Designing a nanobody against a parvulin-like PPIase

How does a binder meet oily side chains, polar loop backbone and charged residues within one small site? This is the problem posed by our target, a parvulin-like PPIase. Burying nonpolar surface is generally favorable, but any polar group that loses its water along the way needs a new partner.

Target sequence: MPSNKEAGFRNNTHREHTMAQAQARHILVEDEALCNELKTKIVGGEDFADVAREHSTCPSARSGGDLGSFGPGQMVPEFDTVVFSAELNEVQGPVKTQFGYHLIEVTSRSD

Starting nanobody: QVQLVETGGGLVQPGGSLRLSCAASGFSVDLNNAGWARQVPGKGLEWVSRILKSGSTDYQDSVKGRFTISRDNAKSTVYLQMNSLKPEDTAVYYCAKLSGKHFLGNNLWGQGTQVTVSS

Backbone model:
């Protein structure tokens, strides 16, 4: 019960506990040169989801790279940093993780 | 503490079989998502299979029909049965407790077990 009166009665600045959430999609490939080539194609107009289905080596490839919704700290650090700081709807990358090279696009983010 | 220890790797001829075991401690294998990934030296980590707490399983296309993931909560163990092995399956295999449905989560990994498929 997020009693709003408690914040006032307790005379403390209880910070509202908001869990930031983001939705993102990504493409994972092993080769950095390929990752850069795919970025160029997407920026040039190719559909991100189609490129993901064709090239990504992650299970999300089957869903056009969609990762659904997640909060800070739920993904590997390299991925997390990009998702919670990047411009929305702009393709980021290559981002290196232990899995290879990623193109990442944040499609929504709260706070 | 939460730990994962893989065993069952080894040298096997093409067409052969191996069963990998992942002994889990500190958590229930039935209440968590788990999976297997593999790595060839010099290459990135590649997902192989996952089993969700619901019991749903999924496989990388290259291993579908040949590999089967399972678990036994009474033994605190996740298994990977690998049949019809090919030289391309040669890798270090890692078990993971998945923090979500994706291998990109901040997962807990075992130390790995070597599988070598060679004549």
């Amino acid at each position: 019960m997020p009693s709003n009166k408690e914040a006032g009665f307790r005379n403390n600045t209880h910070r509202e506990h908001t869990m930031a959430q983001a939705q993102a999609r990504h493409i994972l490939v092993e080769d950095e040169a390929l990752c850069n080539e795919l970025k160029t194609k997407i920026v040039g107009g190719e559909d991100f989801a189609d490129v993901a289905r064709e090239h990504s080596t992650c299970p999300s490839a089957r869903s056009g790279g969609d990762l659904g919704s997640f909060g800070p700290g739920q993904m590997v650090p390299e991925f997390d940093t990009v998702v919670f700081s990047a411009e929305l709807n702009e393709v980021q990358g290559p981002v290196k993780t232990q899995f290879g090279y990623h193109l990442i696009e944040v499609t929504s983010r709260s706070d | 503490q939460v730990q994962l220890v893989e065993t069952g790797g080894g040298l096997v001829q093409p067409g052969g079989s191996l069963r990998l075991s992942c002994a889990a401690s500190g958590f229930s294998v039935d209440l968590n998502n788990a999976g297997w990934a593999r790595q060839v030296p010099g290459k990135g980590l590649e997902w192989v299979s996952r089993i969700l707490k619901s019991g749903s399983t999924d496989y990388q296309d290259s291993v579908k029909g040949r590999f089967t993931i399972s678990r036994d909560n009474a033994k605190s163990t996740v298994y990977l049965q690998m049949n019809s092995l090919k030289p391309e399956d040669t890798a270090v295999y890692y078990c993971a407790k998945l923090s979500g449905k994706h291998f990109l989560g901040n997962n807990l990994w075992g130390q790995g077990t070597q599988v070598t498929v060679s004549s």

Every structure and binding outcome here is computed, and none is measured at the bench. Residues are numbered sequentially along each chain, not by an antibody scheme. Each variant is made from and compared with the baseline, the best design so far, and its substitutions carry forward only if it ranks better.

1. What happens with L104→N in the binder's CDR3 loop? Prediction: The variant ranks far worse. Leucine sits among target H26, L67, F79, F99 and H102, with its backbone hydrogen-bonded to that of target V76. With asparagine, no reliable complex emerges. The two side chains are similar in size, so the likely trouble is a polar amide in a largely nonpolar pocket.

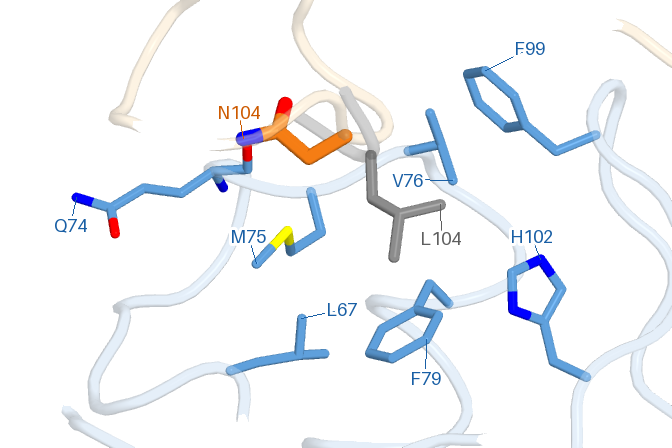
L104→N is laid onto the baseline pose near target L67, V76, F79 and F99, with the old side chain gray, the new one orange and target residues blue. Here and below, any dashes link polar atoms that lie close in one sampled model; only those that persist from model to model count as bonds in the text.

2. Does Y59→L in CDR2 make a difference? Prediction: It ranks about level with the baseline, which keeps its tyrosine. Either residue hydrogen-bonds to target R62 through the binder's backbone, which probably explains why this exchange of side chains matters so little.

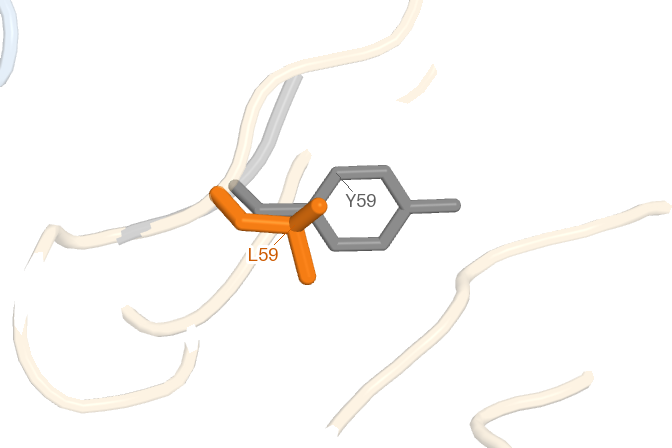
Y59→L is shown with no target residue near enough to draw.

3. How do the neighboring CDR3 substitutions F103→L/L104→T fare? Prediction: Together they score far below the baseline. Binder F103 originally rests against target F99 while L104 fills the pocket, and the variant cannot be placed with confidence. Losing an aromatic ring could hurt, as could a smaller, more polar residue in the pocket, but the pair does not separate these effects.

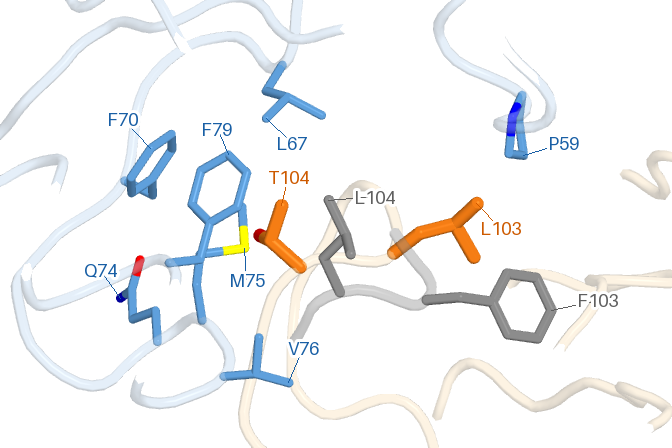
F103→L/L104→T is overlaid on the baseline pose among target P59, L67, M75 and F79.

4. What should we expect from H102→N in the binder's CDR3? Prediction: This ranks far worse. The histidine lies against target L67 and hydrogen-bonds to its backbone, whereas the variant's position on the target is uncertain. Asparagine can also form hydrogen bonds, but it may lack the reach and flat ring surface to do both jobs.

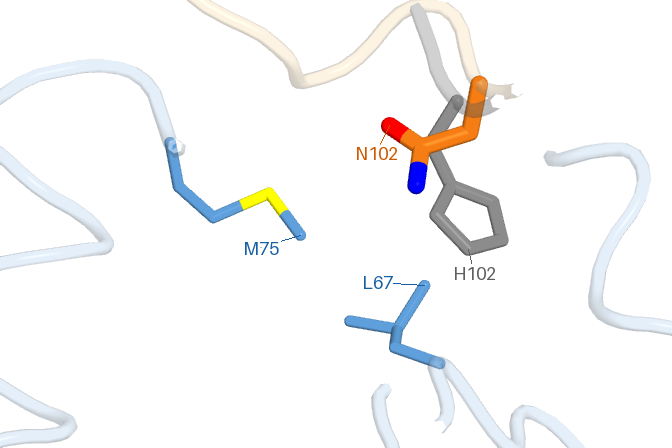
Binder H102→N appears beside target L67 and M75.

5. What about F103→W/N106→F, both in CDR3? Prediction: The pair scores far below the baseline. Before the change, binder F103 touches target F99, and binder N106 hydrogen-bonds to the backbone of the target loop at G73, Q74 and M75. Afterward, there is no dependable bound arrangement. Both side chains grow, so crowding is plausible, though neither can be singled out here.

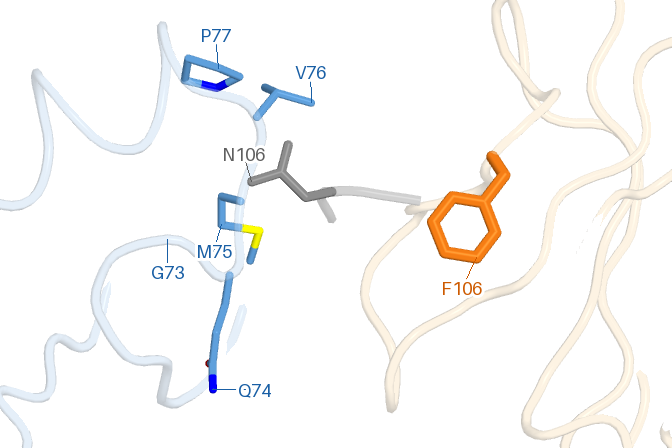
N106→F is laid onto the baseline pose beside target G73, Q74, M75 and V76.

6. How does F103→L do alone? Prediction: It ranks far worse. The phenylalanine contacts target F99, and with leucine the complex is no longer well defined. Leucine is hydrophobic too, so the ring's size or shape seems to matter, either for touching the target or for supporting CDR3. This substitution could be enough to explain variant 3.

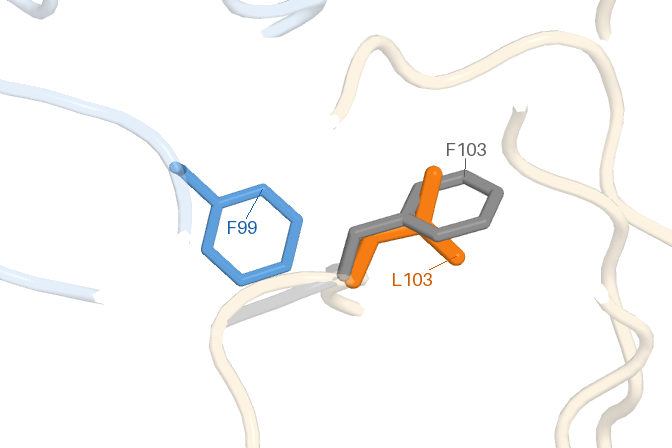
F103→L is shown next to target F99.

7. Where does S99→N in CDR3 land? Prediction: It scores above the baseline and is carried forward. Serine and asparagine each only graze target Q74, and elsewhere binder N106 loses its hydrogen bond to the backbone of target M75. These contacts do not explain the improvement.

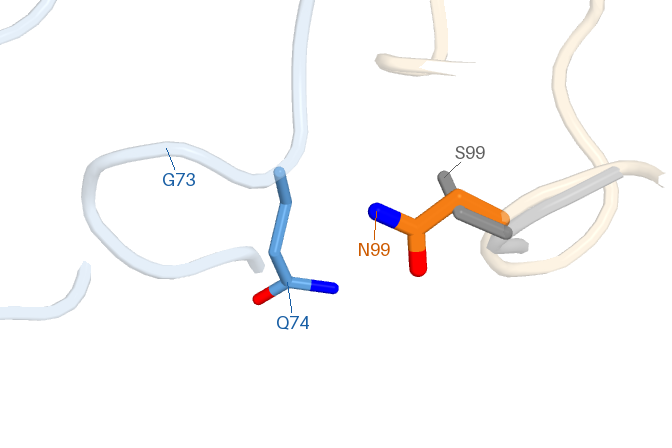
Binder S99→N appears with target G73 and Q74.

8. What follows from L104→I, which exchanges leucine for its isomer? Prediction: The variant ranks better, so I104 joins N99 in the baseline. In the preceding baseline, leucine touches target H26, F79, F99 and H102. Isoleucine gives up target H102, adds L67 and M75, and keeps the rest, including the backbone bond to V76. Binder W47 also gains contact with target C58. Branching closer to the backbone apparently suits this pocket's shape while preserving the hydrophobic chemistry.

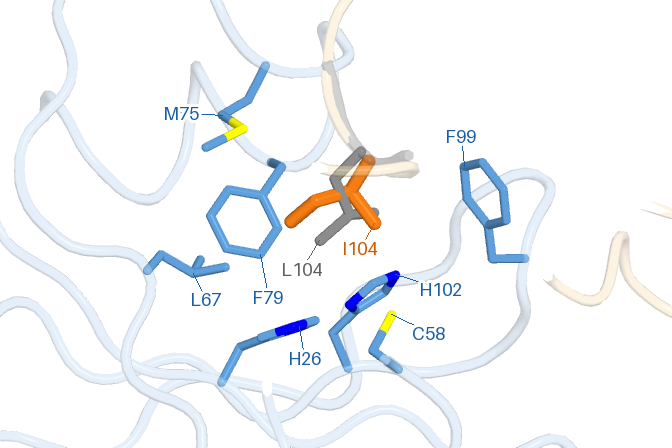
L104→I is surrounded by target H26, L67, M75, F79, F99 and H102.

9. How does D58→Q/N106→F, spanning CDR2 and CDR3, compare? Prediction: It ranks far worse. In the baseline, binder D58 forms a salt bridge with target R62, and N106 bonds to the backbone of target G73 and Q74. The variant finds no convincing placement. It removes a charge and a hydrogen-bonding side chain from separate patches, and either loss might be responsible.

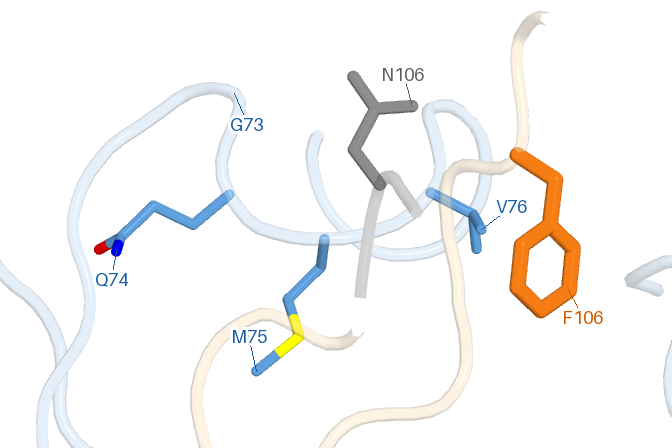
N106→F is superimposed on the baseline pose near target G73, Q74, M75 and V76.

10. What does N106→D do, turning an amide into an acid? Prediction: The result scores below the baseline. The backbone bond to target Q74 survives, but the bond to target G73 disappears. Binder R50 and F103 also lose contact with target P59, and F103 with target F99. Asparagine can donate a hydrogen bond to a backbone carbonyl and charged aspartate cannot, which probably accounts for part of the drop.

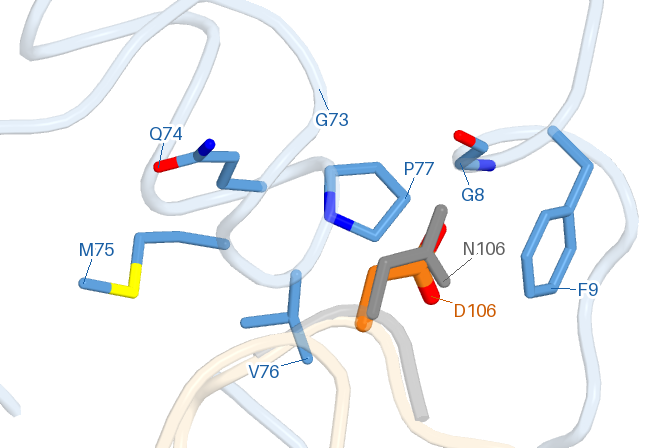
N106→D is shown near target G73, Q74 and M75, with the old binder laid onto the new pose.

11. And H102→Y in the binder? Prediction: Tyrosine ranks far worse. Histidine now touches target M75 as well as L67, and still bonds to the L67 backbone. The variant yields no trustworthy complex. An aromatic ring alone seems insufficient, perhaps because tyrosine is longer and puts its polar group in a different place.

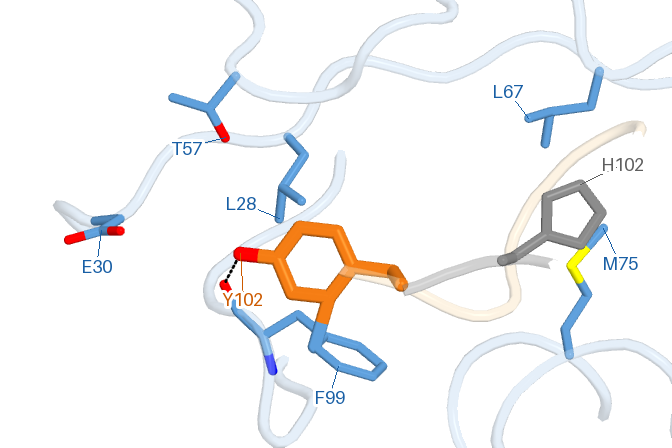
Binder H102→Y is drawn with target T57, L67, M75 and F99.

12. What is the effect of I104→T? Prediction: The variant scores far below the baseline. Isoleucine nestles among target H26, L67, M75, F79 and F99, while threonine leaves the binding geometry unresolved. Threonine branches at the same point but is smaller and carries a hydroxyl. Taken with L104→N, this suggests that the pocket needs nonpolar bulk before branching can help.

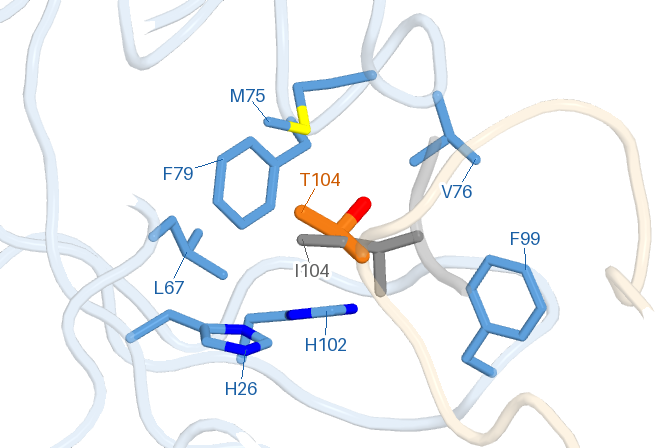
I104→T sits among target H26, L67, M75, F79 and F99.

13. How does N106→F fare by itself? Prediction: It ranks far worse. Asparagine's bonds to the backbone of target G73 and Q74 give way to a complex too uncertain to interpret. A phenyl ring offers no hydrogen-bond donor and may crowd the loop. This substitution could account for variants 5 and 9, leaving the separate effects of F103→W and D58→Q unknown.

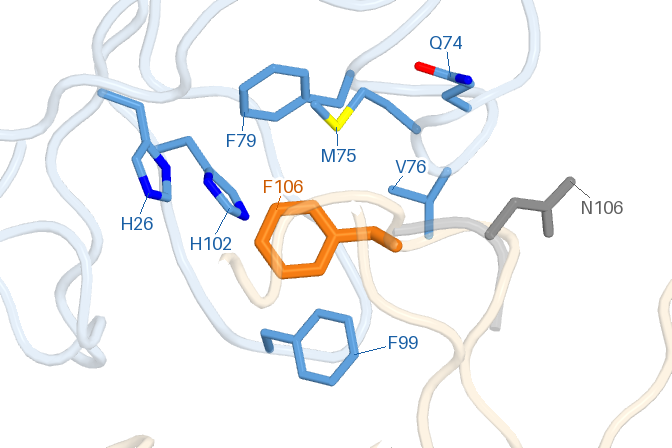
N106→F appears with target H26, Q74, M75, V76 and F79.

14. What comes of H102→I in the binder? Prediction: Isoleucine scores far below the baseline. Histidine's fit against target L67 and M75 is replaced by no clear docking arrangement. Isoleucine supplies nonpolar surface, but its side chain cannot bond to the L67 backbone. With the asparagine and tyrosine results, this points to a need for histidine's combination of compact ring and polar nitrogen.

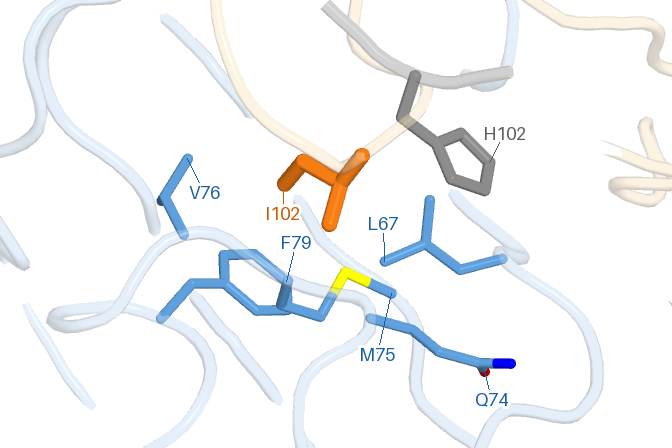
Binder H102→I is shown with target L67, Q74, M75 and F79.

15. What if D58→K reverses a charge in CDR2? Prediction: The variant ranks far worse. Aspartate pairs with R62 on a target helix, and with lysine the nanobody has no reliable placement. The likely cause is the lost salt bridge, compounded by a positive charge facing the arginine.

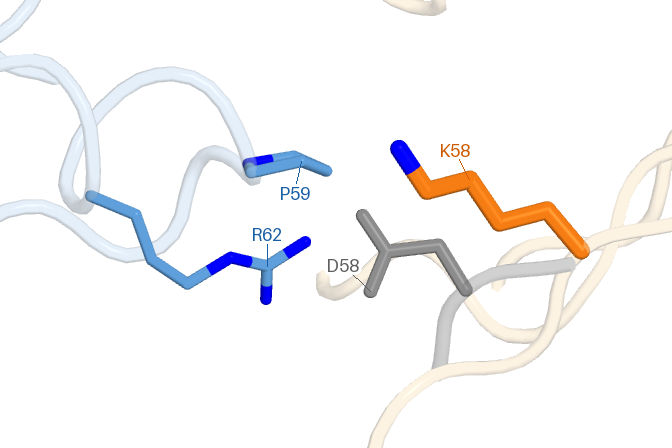
D58→K appears beside target P59 and R62.

16. Where does N32→Y/L52→E, in CDR1 and CDR2, rank? Prediction: It ranks better, and both substitutions enter the baseline. Neither position touches the target consistently, before or after, so the contacts do not explain the gain, and neither substitution can take the credit alone. Binder R50 loses contact with target P59, and binder F103 with target F99, which suggests that those particular contacts are dispensable.

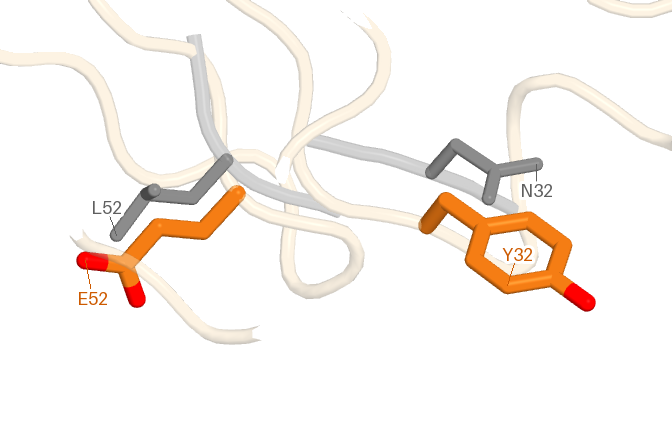
N32→Y/L52→E is shown with no target residue within drawing distance.

17. What happens with D58→G/L108→F, in CDR2 and CDR3? Prediction: The combination scores far below the baseline. Binder position 108 touches target N4 with either side chain, but glycine forfeits the salt bridge to target R62. Also lost are binder Y59's backbone bond to R62 and the contacts of binder W47 and F103 with target C58 and P59, respectively. The losses cluster around the salt bridge, casting suspicion on D58→G, though L108→F may contribute.

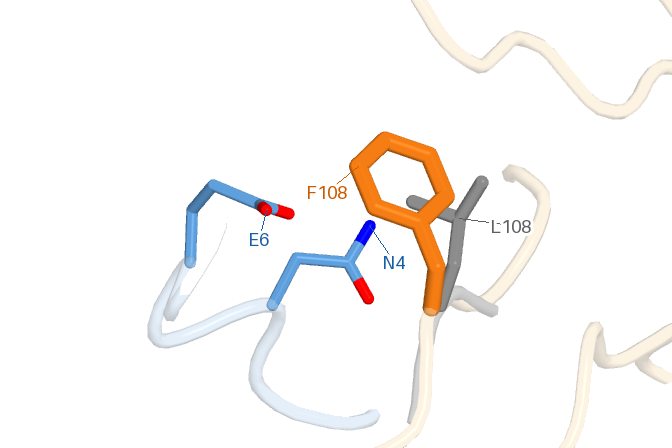
L108→F is drawn near target N4 and E6.

18. How does N106→F behave now that the baseline carries Y32 and E52? Prediction: Again it ranks far worse. Here asparagine touches target K5 besides bonding to the backbone of G73 and Q74, and phenylalanine once more gives no credible bound structure. The changes in the other loops apparently do not relax the preference at this position.

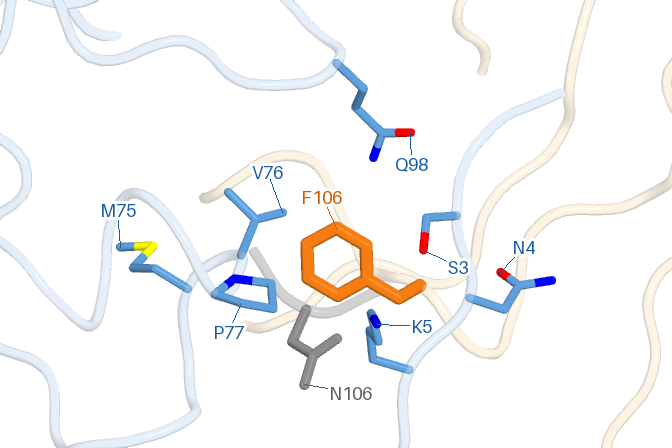
N106→F is laid onto the baseline pose near target N4, K5, M75 and V76.

19. What does D58→W bring to CDR2? Prediction: It scores far below the baseline. Tryptophan loses the salt bridge to target R62 and, for all its size, makes no lasting target contact in return. Every replacement tried here removes the negative charge, which supports the inference that charge pairing is this position's main contribution.

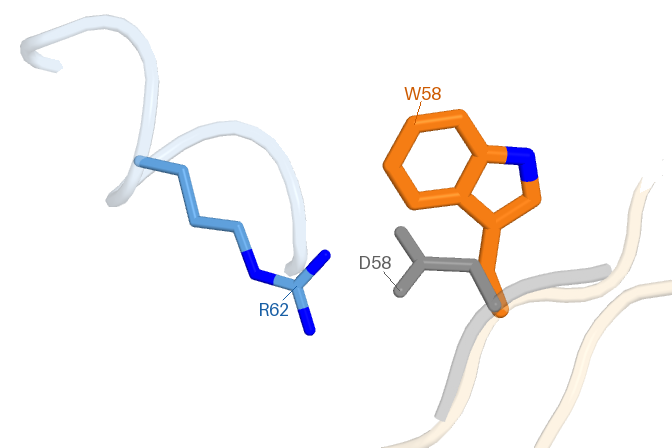
D58→W is shown with target R62.

The best design overall is variant 16, carrying N32→Y/L52→E/S99→N/L104→I. It ranks far better than the start, and its interface is predicted with confidence.

Final nanobody: QVQLVETGGGLVQPGGSLRLSCAASGFSVDLYNAGWARQVPGKGLEWVSRIEKSGSTDYQDSVKGRFTISRDNAKSTVYLQMNSLKPEDTAVYYCAKLNGKHFIGNNLWGQGTQVTVSS

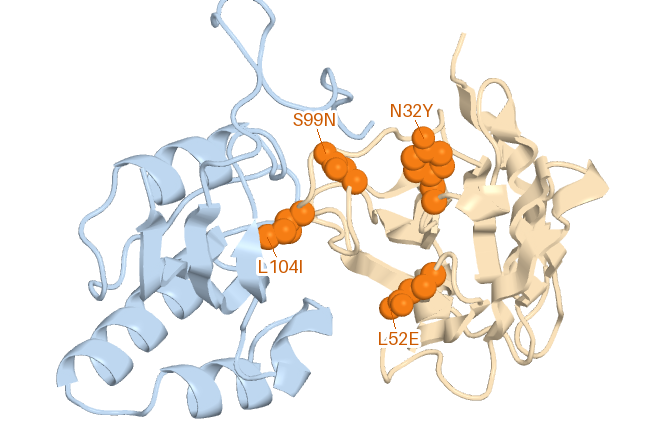
The final complex shows the target in pale blue and the binder in pale orange, with side chains that differ from the start as orange spheres.

So what does this target want from a binder? The predictions favor a CDR3 that puts a branched, nonpolar side chain at position 104, isoleucine ahead of leucine, into the pocket lined by target H26, L67, M75, F79 and F99. Around it they favor binder H102 against target L67, phenylalanine over leucine at 103, and N106 as a hydrogen-bond donor to the target loop at G73. In CDR2, they favor a negatively charged D58 opposite target R62. Framework residues L45, W47 and W109 add packing in the model, though no variant tests them, and binder N99 and the Y32/E52 pair help for reasons the contacts do not reveal.

The predictions argue against polar side chains at binder position 104, an acid or a bulky ring at 106, replacing the histidine at 102, and removing or reversing the charge at 58.